# Minibinder designs against the RNA methylase RlmL

The target is the 23S rRNA G2445 N2-methylase RlmL from Actinomycetes.

Target sequence: MTTARLLARTVRGAETLAAQEIRSLGAVDRIAHREVWWTCDTPGPEVLDLRCADDVFLVAAEVGGIGRAKADLRLLAKAAAAVDAAALVSRRAAFGAVDRPSTMDVSASFLGRRNFTRYDLEDAVGEPLAAALGLPYRSRRHGTPPAGLTWRVTVADDRAVLALRIAGRPLHRRDYRRATRPGALHPPLAAAMLRLADPGPGARLLDPFCGSGTIPLEAGTPGAVGTDADPAAIAAATANGAGRGVAWAVADAGRLPFRAGAVDVVVTNPPWDRQVRAAGVLAARPHRFWHELARVLAPTGRAVLLLPDVDDHLARAAGAGLRPVDRRPVSLFGRHPEIVTMTRAGG

Starting binder: GAEERAKRRRAAANMLRAIESGEVDPLYAVAAMGGEFLMFVDALKLTVRALPSGALRIELRWGDRPPVSTEAANPDPEEFAAIVKRLIEELSR

The predicted pose of the binder on its target:
């Protein structure tokens, strides 16, 4: 019986939060740029339940000597041909994969300048693996193939990592996301924010800018409430939340439908930029949001917010009696917000 | 059938729990929001609307079924929760 080596890809800046979740599954031995690596002696389907990972992979090979030159890809192709691909596919099933893909594809990425394209890299790996498995290789230059057996290759510095995706689709694609709206929060980041919030059993949790409902749905408890000023957002959240018992309400965050102290935890991604919402309390009267947040939050409660330009918000938060106790920069879709944890001052 | 009634009961229980615990305050919300407040749990929709008379119209609806409603003058939070509970019972008939 061989110890499996696994790799999770994460949001940049959330690696340590993902590692906290992963430690229940095995021994974490590496945390790197957007990656958490661990080992596991006993395969099980719990890896498919990871919430803070974008995706999870079985490590097939690590290959040195992959610099800038296209000729270096011969080393990668040789390593790919040496992989016992059939054994990895069997191991994938032992980790709970239930699909039986009829094609395969490769997703490649690299850091730094290279004299090869991502498609050159994908073909160098895909061709020998496809031959070993007897599966058609589908290049991603023609778009992502549906329902294929997906391998991943990442090159950083002079090393390539080859890995096999365990899940039938990326973990960040949640089952609840049936009605999508522009600017919906990336679910693994929502999960990371909720881990920081650490709501206890039965905690009264609020997202006052819930949009299509990602944060309350990721929390997965009937004690979660989502509000949004846009009735169309609440319609989407209700559809996504069908059968889950989450409460939704149409409400402006400057006049929240909660008694003072009624909320134990707030987790939220306020739409400070314009592409999600151009109006409402944040545009006209942002101090009212901060005062309402402080009012509804229990004395020992906490708020976890995803905020751009955090220093611009701190004076208004302080004026409402909220202070930051933790700040964590993340990177997502070319933006660099921070996850900020706030508590009531004097609490 | 029985499955649909069970879904409605669970949604109603969750809505009542949020209201009774004070987690959601529809009376405060309707005043603060200019006379209308909407709350949803699954297919269950609660509407609270201020009337020109000063009374509240309180309506409960499950999916596309006909709504049930009543009016109340100046209910306190306990009276409001009792009204919602009665509307849930009416909706179940």
């Amino acid at each position: 019986m061989t110890t499996a080596r696994l790799l999770a890809r994460t949001v940049r800046g959330a690696e340590t939060l993902a590692a906290q979740e992963i430690r229940s599954l095995g021994a974490v031995d590496r945390i790197a740029h957007r990656e958490v690596w661990w080992t596991c002696d006993t395969p099980g389907p719990e890896v498919l339940d990871l919430r803070c990972a974008d995706d999870v992979f079985l490590v097939a090979a690590e290959v040195g000597g992959i610099g800038r030159a296209k000729a270096d890809l011969r080393l990668l192709a040789k390593a790919a041909a040496a992989v016992d691909a059939a054994a990895l596919v069997s191991r994938r099933a032992a980790f709970g994969a239930v699909d039986r893909p009829s094609t395969m594809d490769v997703s490649a990425s690299f850091l730094g300048r290279r004299n090869f394209t991502r498609y050159d890299l994908e073909d160098a790996v895909g061709e020998p693996l496809a031959a070993a498995l007897g599966l058609p290789y589908r290049s991603r230059r023609h778009g992502t193939p549906p329902a294929g057996l997906t391998w991943r290759v990442t090159v950083a510095d002079d090393r390539a990592v080859l890995a096999l995706r365990i899940a039938g689709r990326p973990l960040h694609r949640r089952d609840y996301r049936r009605a999508t709206r522009p600017g919906a929060l990336h679910p693994p980041l929502a999960a990371a924010m909720l881990r920081l919030a650490d709501p206890g059993p039965g905690a009264r949790l609020l997202d006052p800018f819930c949009g299509s409902g990602t944060i309350p749905l990721e929390a997965g408890t009937p004690g979660a409430v989502g509000t949004d000023a846009d009735p169309a957002a609440i319609a989407a959240a209700t559809a996504n939340g069908a059968g889950r018992g989450v409460a939704w309400a149409v409400a402006d965050a400057g006049r929240l439908p909660f008694r003072a102290g009624a909320v134990d935890v707030v987790v939220t991604n306020p739409p400070w930029d314009r592409q999600v919402r151009a109006a409402g309390v944040l545009a006209a009267r942002p101090h009212r949001f901060w005062h309402e947040l402080a009012r509804v939050l229990a004395p020992t409660g906490r708020a976890v917010l995803l905020l751009p330009d955090v220093d611009d918000h701190l004076a208004r938060a302080a004026g409402a009696g909220l202070r930051p106790v933790d700040r964590r920069p993340v990177s997502l879709f070319g933006r660099h917000p921070e996850i900020v944890t706030m508590t009531r001052a004097g609490g | 059938g029985a499955e649909e009634r069970a879904k409605r009961r669970r949604a109603a229980a969750n809505m009542l729990r949020a209201i009774e615990s004070g987690e959601v305050d529809p009376l405060y919300a309707v005043a603060a929001m200019g006379g209308e407040f909407l709350m949803f749990v699954d297919a269950l929709k609660l509407t609270v609307r201020a009337l020109p008379s000063g009374a509240l119209r309180i309506e409960l609806r499950w999916g596309d079924r006909p709504p049930v409603s009543t009016e109340a003058a100046n209910p306190d939070p306990e009276e409001f929760a009792a009204i919602v509970k009665r509307l849930i019972e009416e909706l179940s008939r």

Every structure and binding effect described here is a computational prediction, not a measurement.

## The first strand and the loop after it

Design 1 changes binder Asp42 to Pro. In the starting binder, the running best for now, this loop aspartate rests on target Gly243 and hydrogen-bonds to the backbone of Gly243 and Gly245. With proline in place, the binder is predicted to hold the target far more loosely. No reliable bound arrangement emerges. Proline has no polar side chain and restricts the backbone, and either could upset this loop.

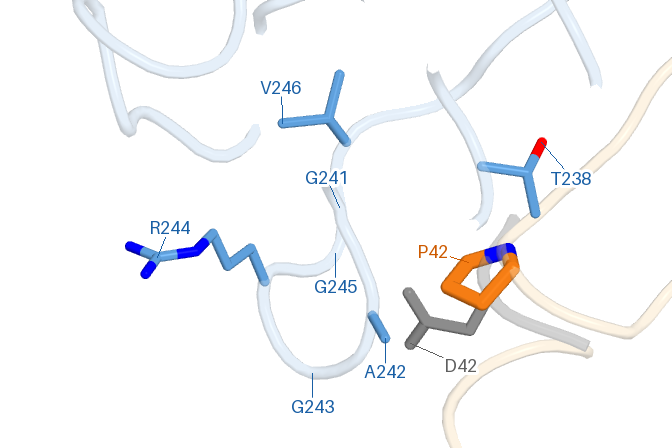
Binder Asp42 to Pro near target Gly243 and Gly245, with the old side chain gray, the new one orange and target residues blue. Dashes in these pictures mark polar contacts in a single prediction; the text goes by what most predictions agree on, which may be fewer bonds.

Design 2 changes binder Phe40 to Lys. This strand residue packs against target Ile234 and Trp248, and its backbone hydrogen-bonds to that of Trp248. For the lysine variant, the predicted strength of binding shrinks sharply. The binder cannot be placed with confidence. Lysine could make the same backbone bond, so the likely problem is a charge where a nonpolar ring sat.

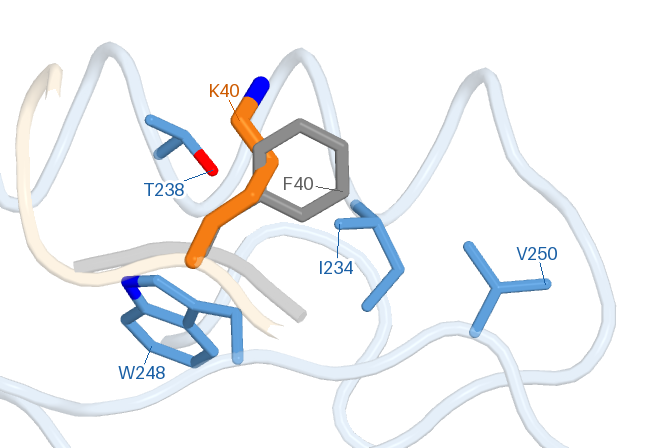
Binder Phe40 to Lys, with target Ile234, Thr238, Trp248 and Val250.

Design 3 changes binder Asp42 to Ala, removing the carboxylate that bonds to the target's glycine-rich loop. The modelled result is a regression from the running best. Ala42 touches target Ala242 but makes no hydrogen bonds. Backbone bonds from binder Asp25 to target Pro257 and from binder Leu38 to target Val250 also disappear, suggesting that the aspartate helps seat the wider interface.

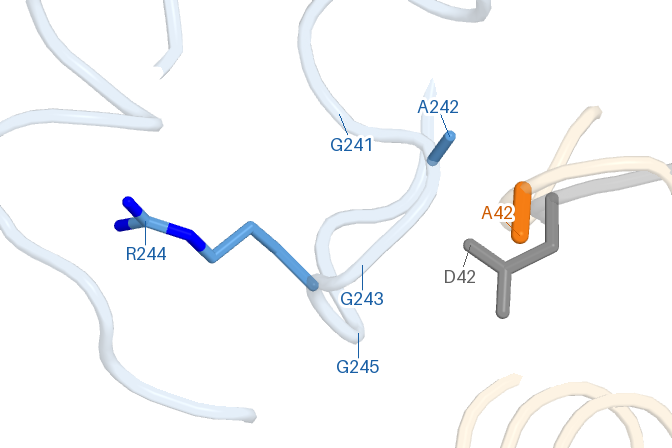
Binder Asp42 to Ala beside target Ala242, Gly243 and Gly245.

Design 4 changes binder Asp42 to Gln, offering target Gly243 and Gly245 a longer, neutral amide. Put simply, the binder is expected to stick far less tightly. No dependable complex is found. Glutamine can form hydrogen bonds, so polarity alone seems insufficient, and the aspartate's short reach or its charge may matter.

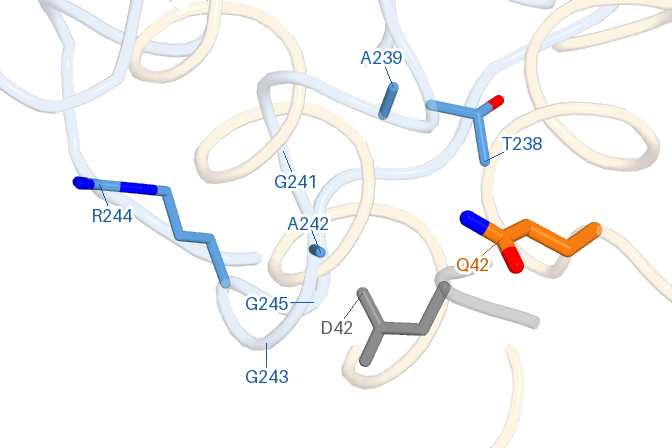
Binder Asp42 to Gln, overlaid on the earlier design's pose, with target Ala242, Gly243 and Gly245.

Design 5 changes binder Phe37 to Lys, at a strand position whose ring lies against target Ala249 and Pro257. The predicted binding outlook is strongly negative. The binder's placement becomes uncertain. Alanine and proline present hydrocarbon surfaces, which probably suit a ring and offer little compensation for burying a charge.

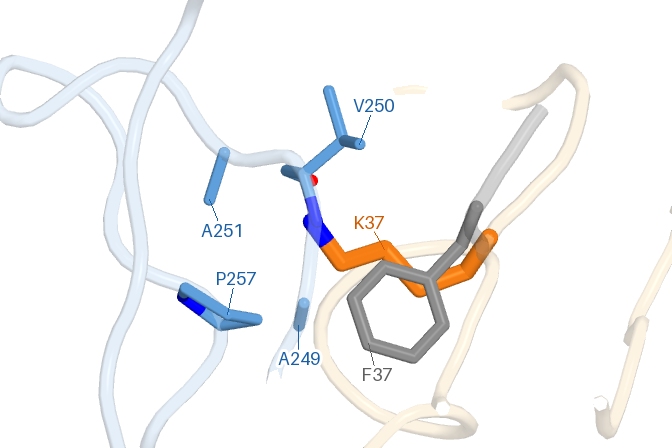
Binder Phe37 to Lys, with target Ala249, Val250, Ala251 and Pro257.

## The second helix

Design 6 changes binder Ala32 to Leu. The alanine, in the second helix, hydrogen-bonds through its backbone to target Arg255. Once leucine is substituted, the binder is predicted to bind more loosely. Leu32 leans on Arg255, but the hydrogen bond is gone. The extra bulk may displace the arginine, and new packing elsewhere, including binder Val41 on target Val246, apparently does not compensate.

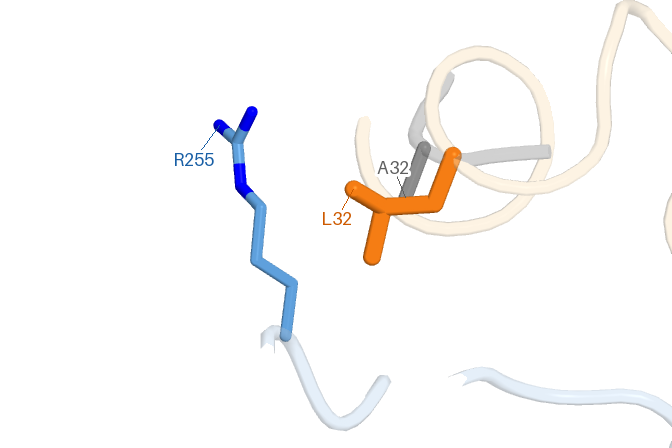
Binder Ala32 to Leu beside target Arg255, with the old binder overlaid on the new pose.

## The strand and the target's glycine-rich loop

Design 7 changes binder Phe37 to Gln and Val41 to Lys. Phe37 covers target Ala249 and Pro257, while Val41, further along the strand, meets target Gly245 and Ala247. For this variant, computed binding strength falls steeply. There is no trustworthy pose to inspect. Both substitutions put polar groups at nonpolar contacts, a plausible cause, but their effects cannot be separated.

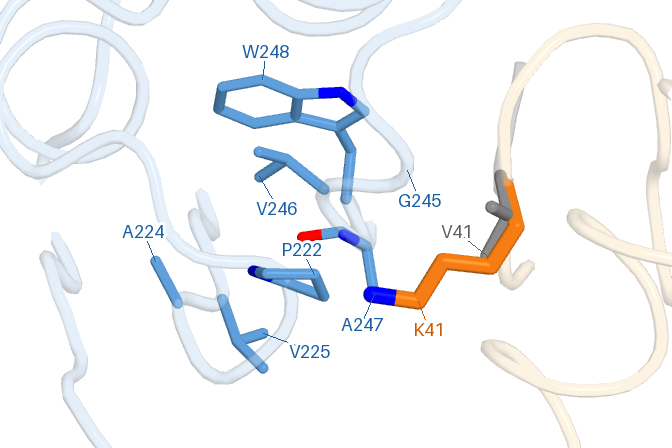
Binder Val41 to Lys, overlaid on the earlier design's pose, with target Val225, Gly245, Val246 and Ala247.

Design 8 changes binder Asp42 to Arg, reversing the charge that faces the backbone of target Gly243 and Gly245. The prediction is a large regression from the running best, which is still the starting binder. No convincing complex forms. With proline, alanine and glutamine also faring worse, the likeliest reading is that this loop prefers a short hydrogen-bond acceptor, whereas arginine is a long donor.

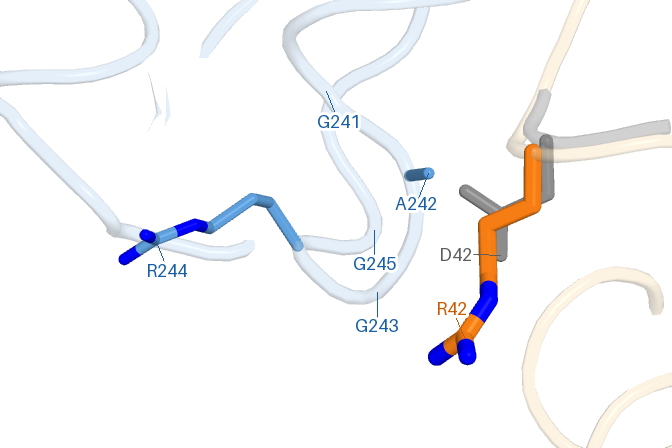
Binder Asp42 to Arg beside target Gly243, Arg244 and Gly245.

## The end of the first helix

Design 9 changes binder Gly22 to Ala. The glycine ends the first helix and only grazes target Arg259 and Ala262. Put simply, alanine is predicted to make this binder stick more tightly, and the design becomes the running best. Ala22 merely brushes target Ala262, while binder Asp42 gains contact with target Ala242 and loses its bond to Gly245. These contacts do not explain the gain. Alanine favors helices more than glycine does, so it may steady the binder's own shape.

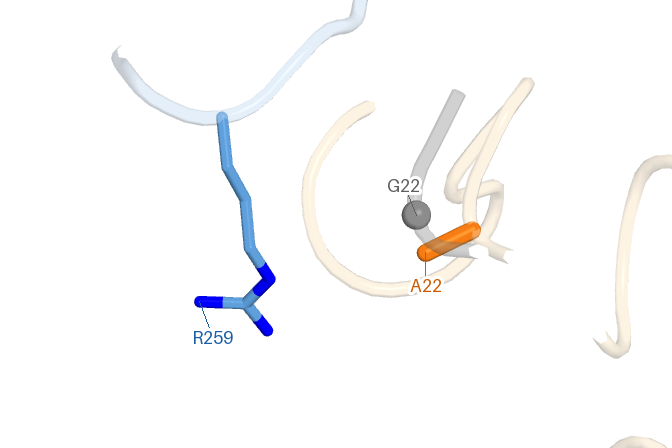
Binder Gly22 to Ala near target Arg259.

## The helices and the loop after the strand

Design 10 keeps Ala22 and changes binder Tyr28 to Glu and Asp42 to Asn. In the running best, Tyr28 on the second helix lies against target Phe258 and Arg259 and hydrogen-bonds to Arg295. Asp42 touches target Ala242 and Gly243 and bonds to the latter's backbone. The computed binding outlook for the pair is negative. Glu28 forms a salt bridge with target Arg255, and Asn42 keeps the hydrogen bond but loses the packing. Giving up either the tyrosine's contacts or the aspartate's charge could be responsible.

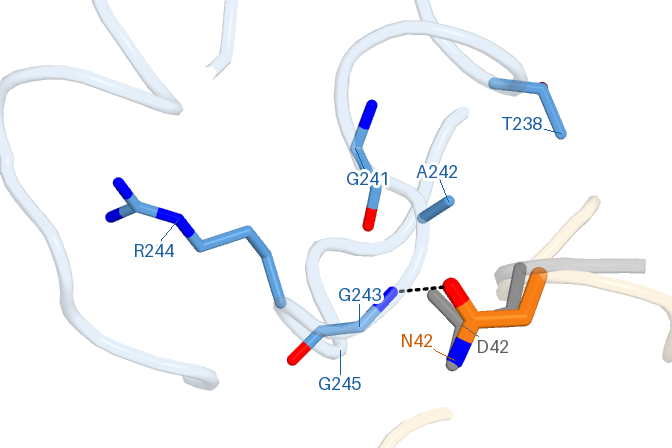
Binder Asp42 to Asn, with target Ala242, Gly243 and Gly245.

Design 11 changes binder Ala29 to Leu, where the second helix sits against target Pro257. With leucine installed, the binder is predicted to bind far more loosely. Leu29 still touches Pro257, but neighboring contacts rearrange: among other shifts, binder Val24 leaves target Val225 and binder Tyr28 leaves target Phe258. There is probably room for little more than a methyl group here.

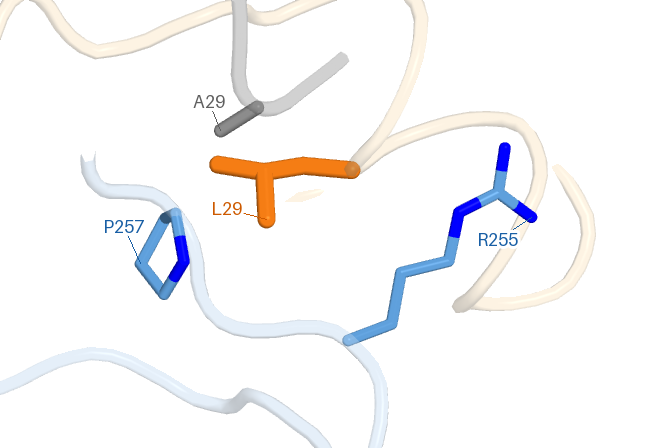
Binder Ala29 to Leu, with target Arg255 and Pro257.

Design 12 changes binder Ala6 to Arg and Tyr28 to Glu. Ala6, in the first helix, has no lasting target contact, while Tyr28 meets target Phe258, Arg259 and Arg295. The modelled result is an improvement on the running best, and both substitutions are carried forward with Ala22. Arg6 finds no steady partner on the target. Glu28 makes a salt bridge with target Arg255, which loses its bond to binder Ala32. Along the first helix, binder Asn14 bonds to the backbone of target Gly245, and binder Ser21 and Ala22 reach target Arg204 and Phe258, respectively.

Design 10 shows these same changes yet fares worse, so the salt bridge alone does not guarantee a gain. Asn42 may be costly there, or Arg6 may help indirectly here. None of these substitutions is tested alone.

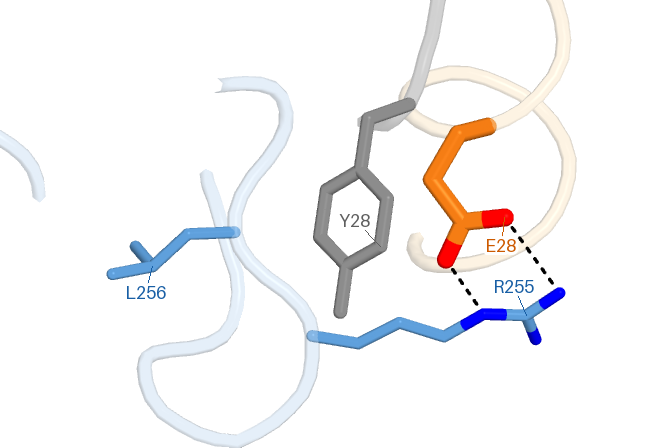
Binder Tyr28 to Glu near target Arg255 and Leu256, with the old binder overlaid on the new pose.

## The strand pairing

Design 13 changes binder Leu38 to Ile. The leucine meets target Val250 through both side-chain packing and a hydrogen bond between backbones. For the isoleucine variant, the expected strength of binding shrinks. The backbone bond survives but the packing is lost, although binder Phe40 picks up target Thr238. Isoleucine is similarly hydrophobic but branches closer to the backbone, so its shape probably fits Val250 less well.

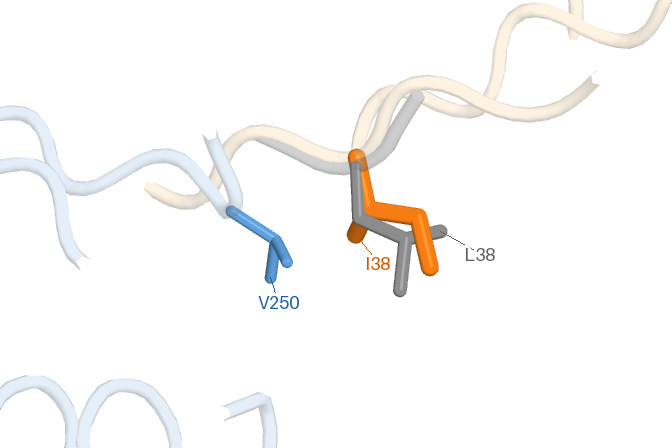
Binder Leu38 to Ile beside target Val250.

## The first helix and the surface around target Phe258

Design 14 changes binder Ala22 to Phe. In the running best, the alanine touches target Phe258 and shares a backbone hydrogen bond with Arg259. Put simply, phenylalanine is predicted to make the binder stick more tightly, and it is kept. The ring contacts target Arg204, Leu205, Val225, Phe258 and Val263. Binder Glu23 now makes a backbone bond to target Arg259, and binder Glu78 adds a salt bridge to the same arginine. Covering this mostly hydrophobic patch likely outweighs the losses, which include the bond from binder Asn14 to target Gly245.

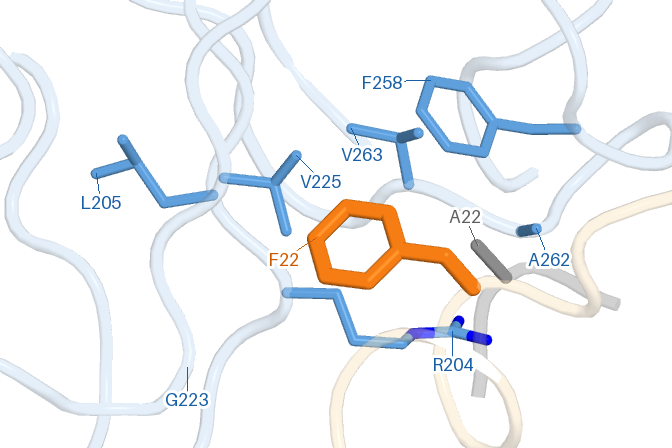
Binder Ala22 to Phe, with target Arg204, Leu205, Val225, Phe258 and Val263.

## The whole interface

Design 14 is the overall best and is predicted to bind far better than the starting binder. It carries Ala6 to Arg, Gly22 to Phe by way of alanine, and Tyr28 to Glu.

Final binder: GAEERRKRRRAAANMLRAIESFEVDPLEAVAAMGGEFLMFVDALKLTVRALPSGALRIELRWGDRPPVSTEAANPDPEEFAAIVKRLIEELSR

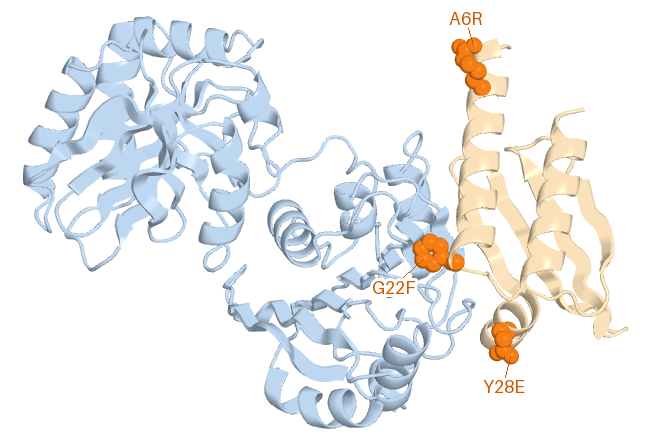
The final complex, with the target pale blue, the binder pale orange and side chains that differ from the start as orange spheres.

The predictions favor a binder strand that pairs with the backbone of target Trp248 and Val250 and carries nonpolar side chains: phenylalanine at binder positions 37 and 40, and leucine at 38. Binder Val41 adds packing, though it is never varied alone. Just beyond the strand, they favor aspartate at 42, bonded to the target's glycine-rich loop.

On the binder's helices, they favor a large hydrophobic ring at 22 for the patch around target Val225 and Phe258, and small residues at 29 and 32 against target Pro257 and Arg255. Binder Glu28 complements target Arg255, but its predicted benefit appears only together with binder Arg6.

The predictions argue against lysine in place of either strand phenylalanine, isoleucine at 38, leucine at 29 or 32, and replacing Asp42.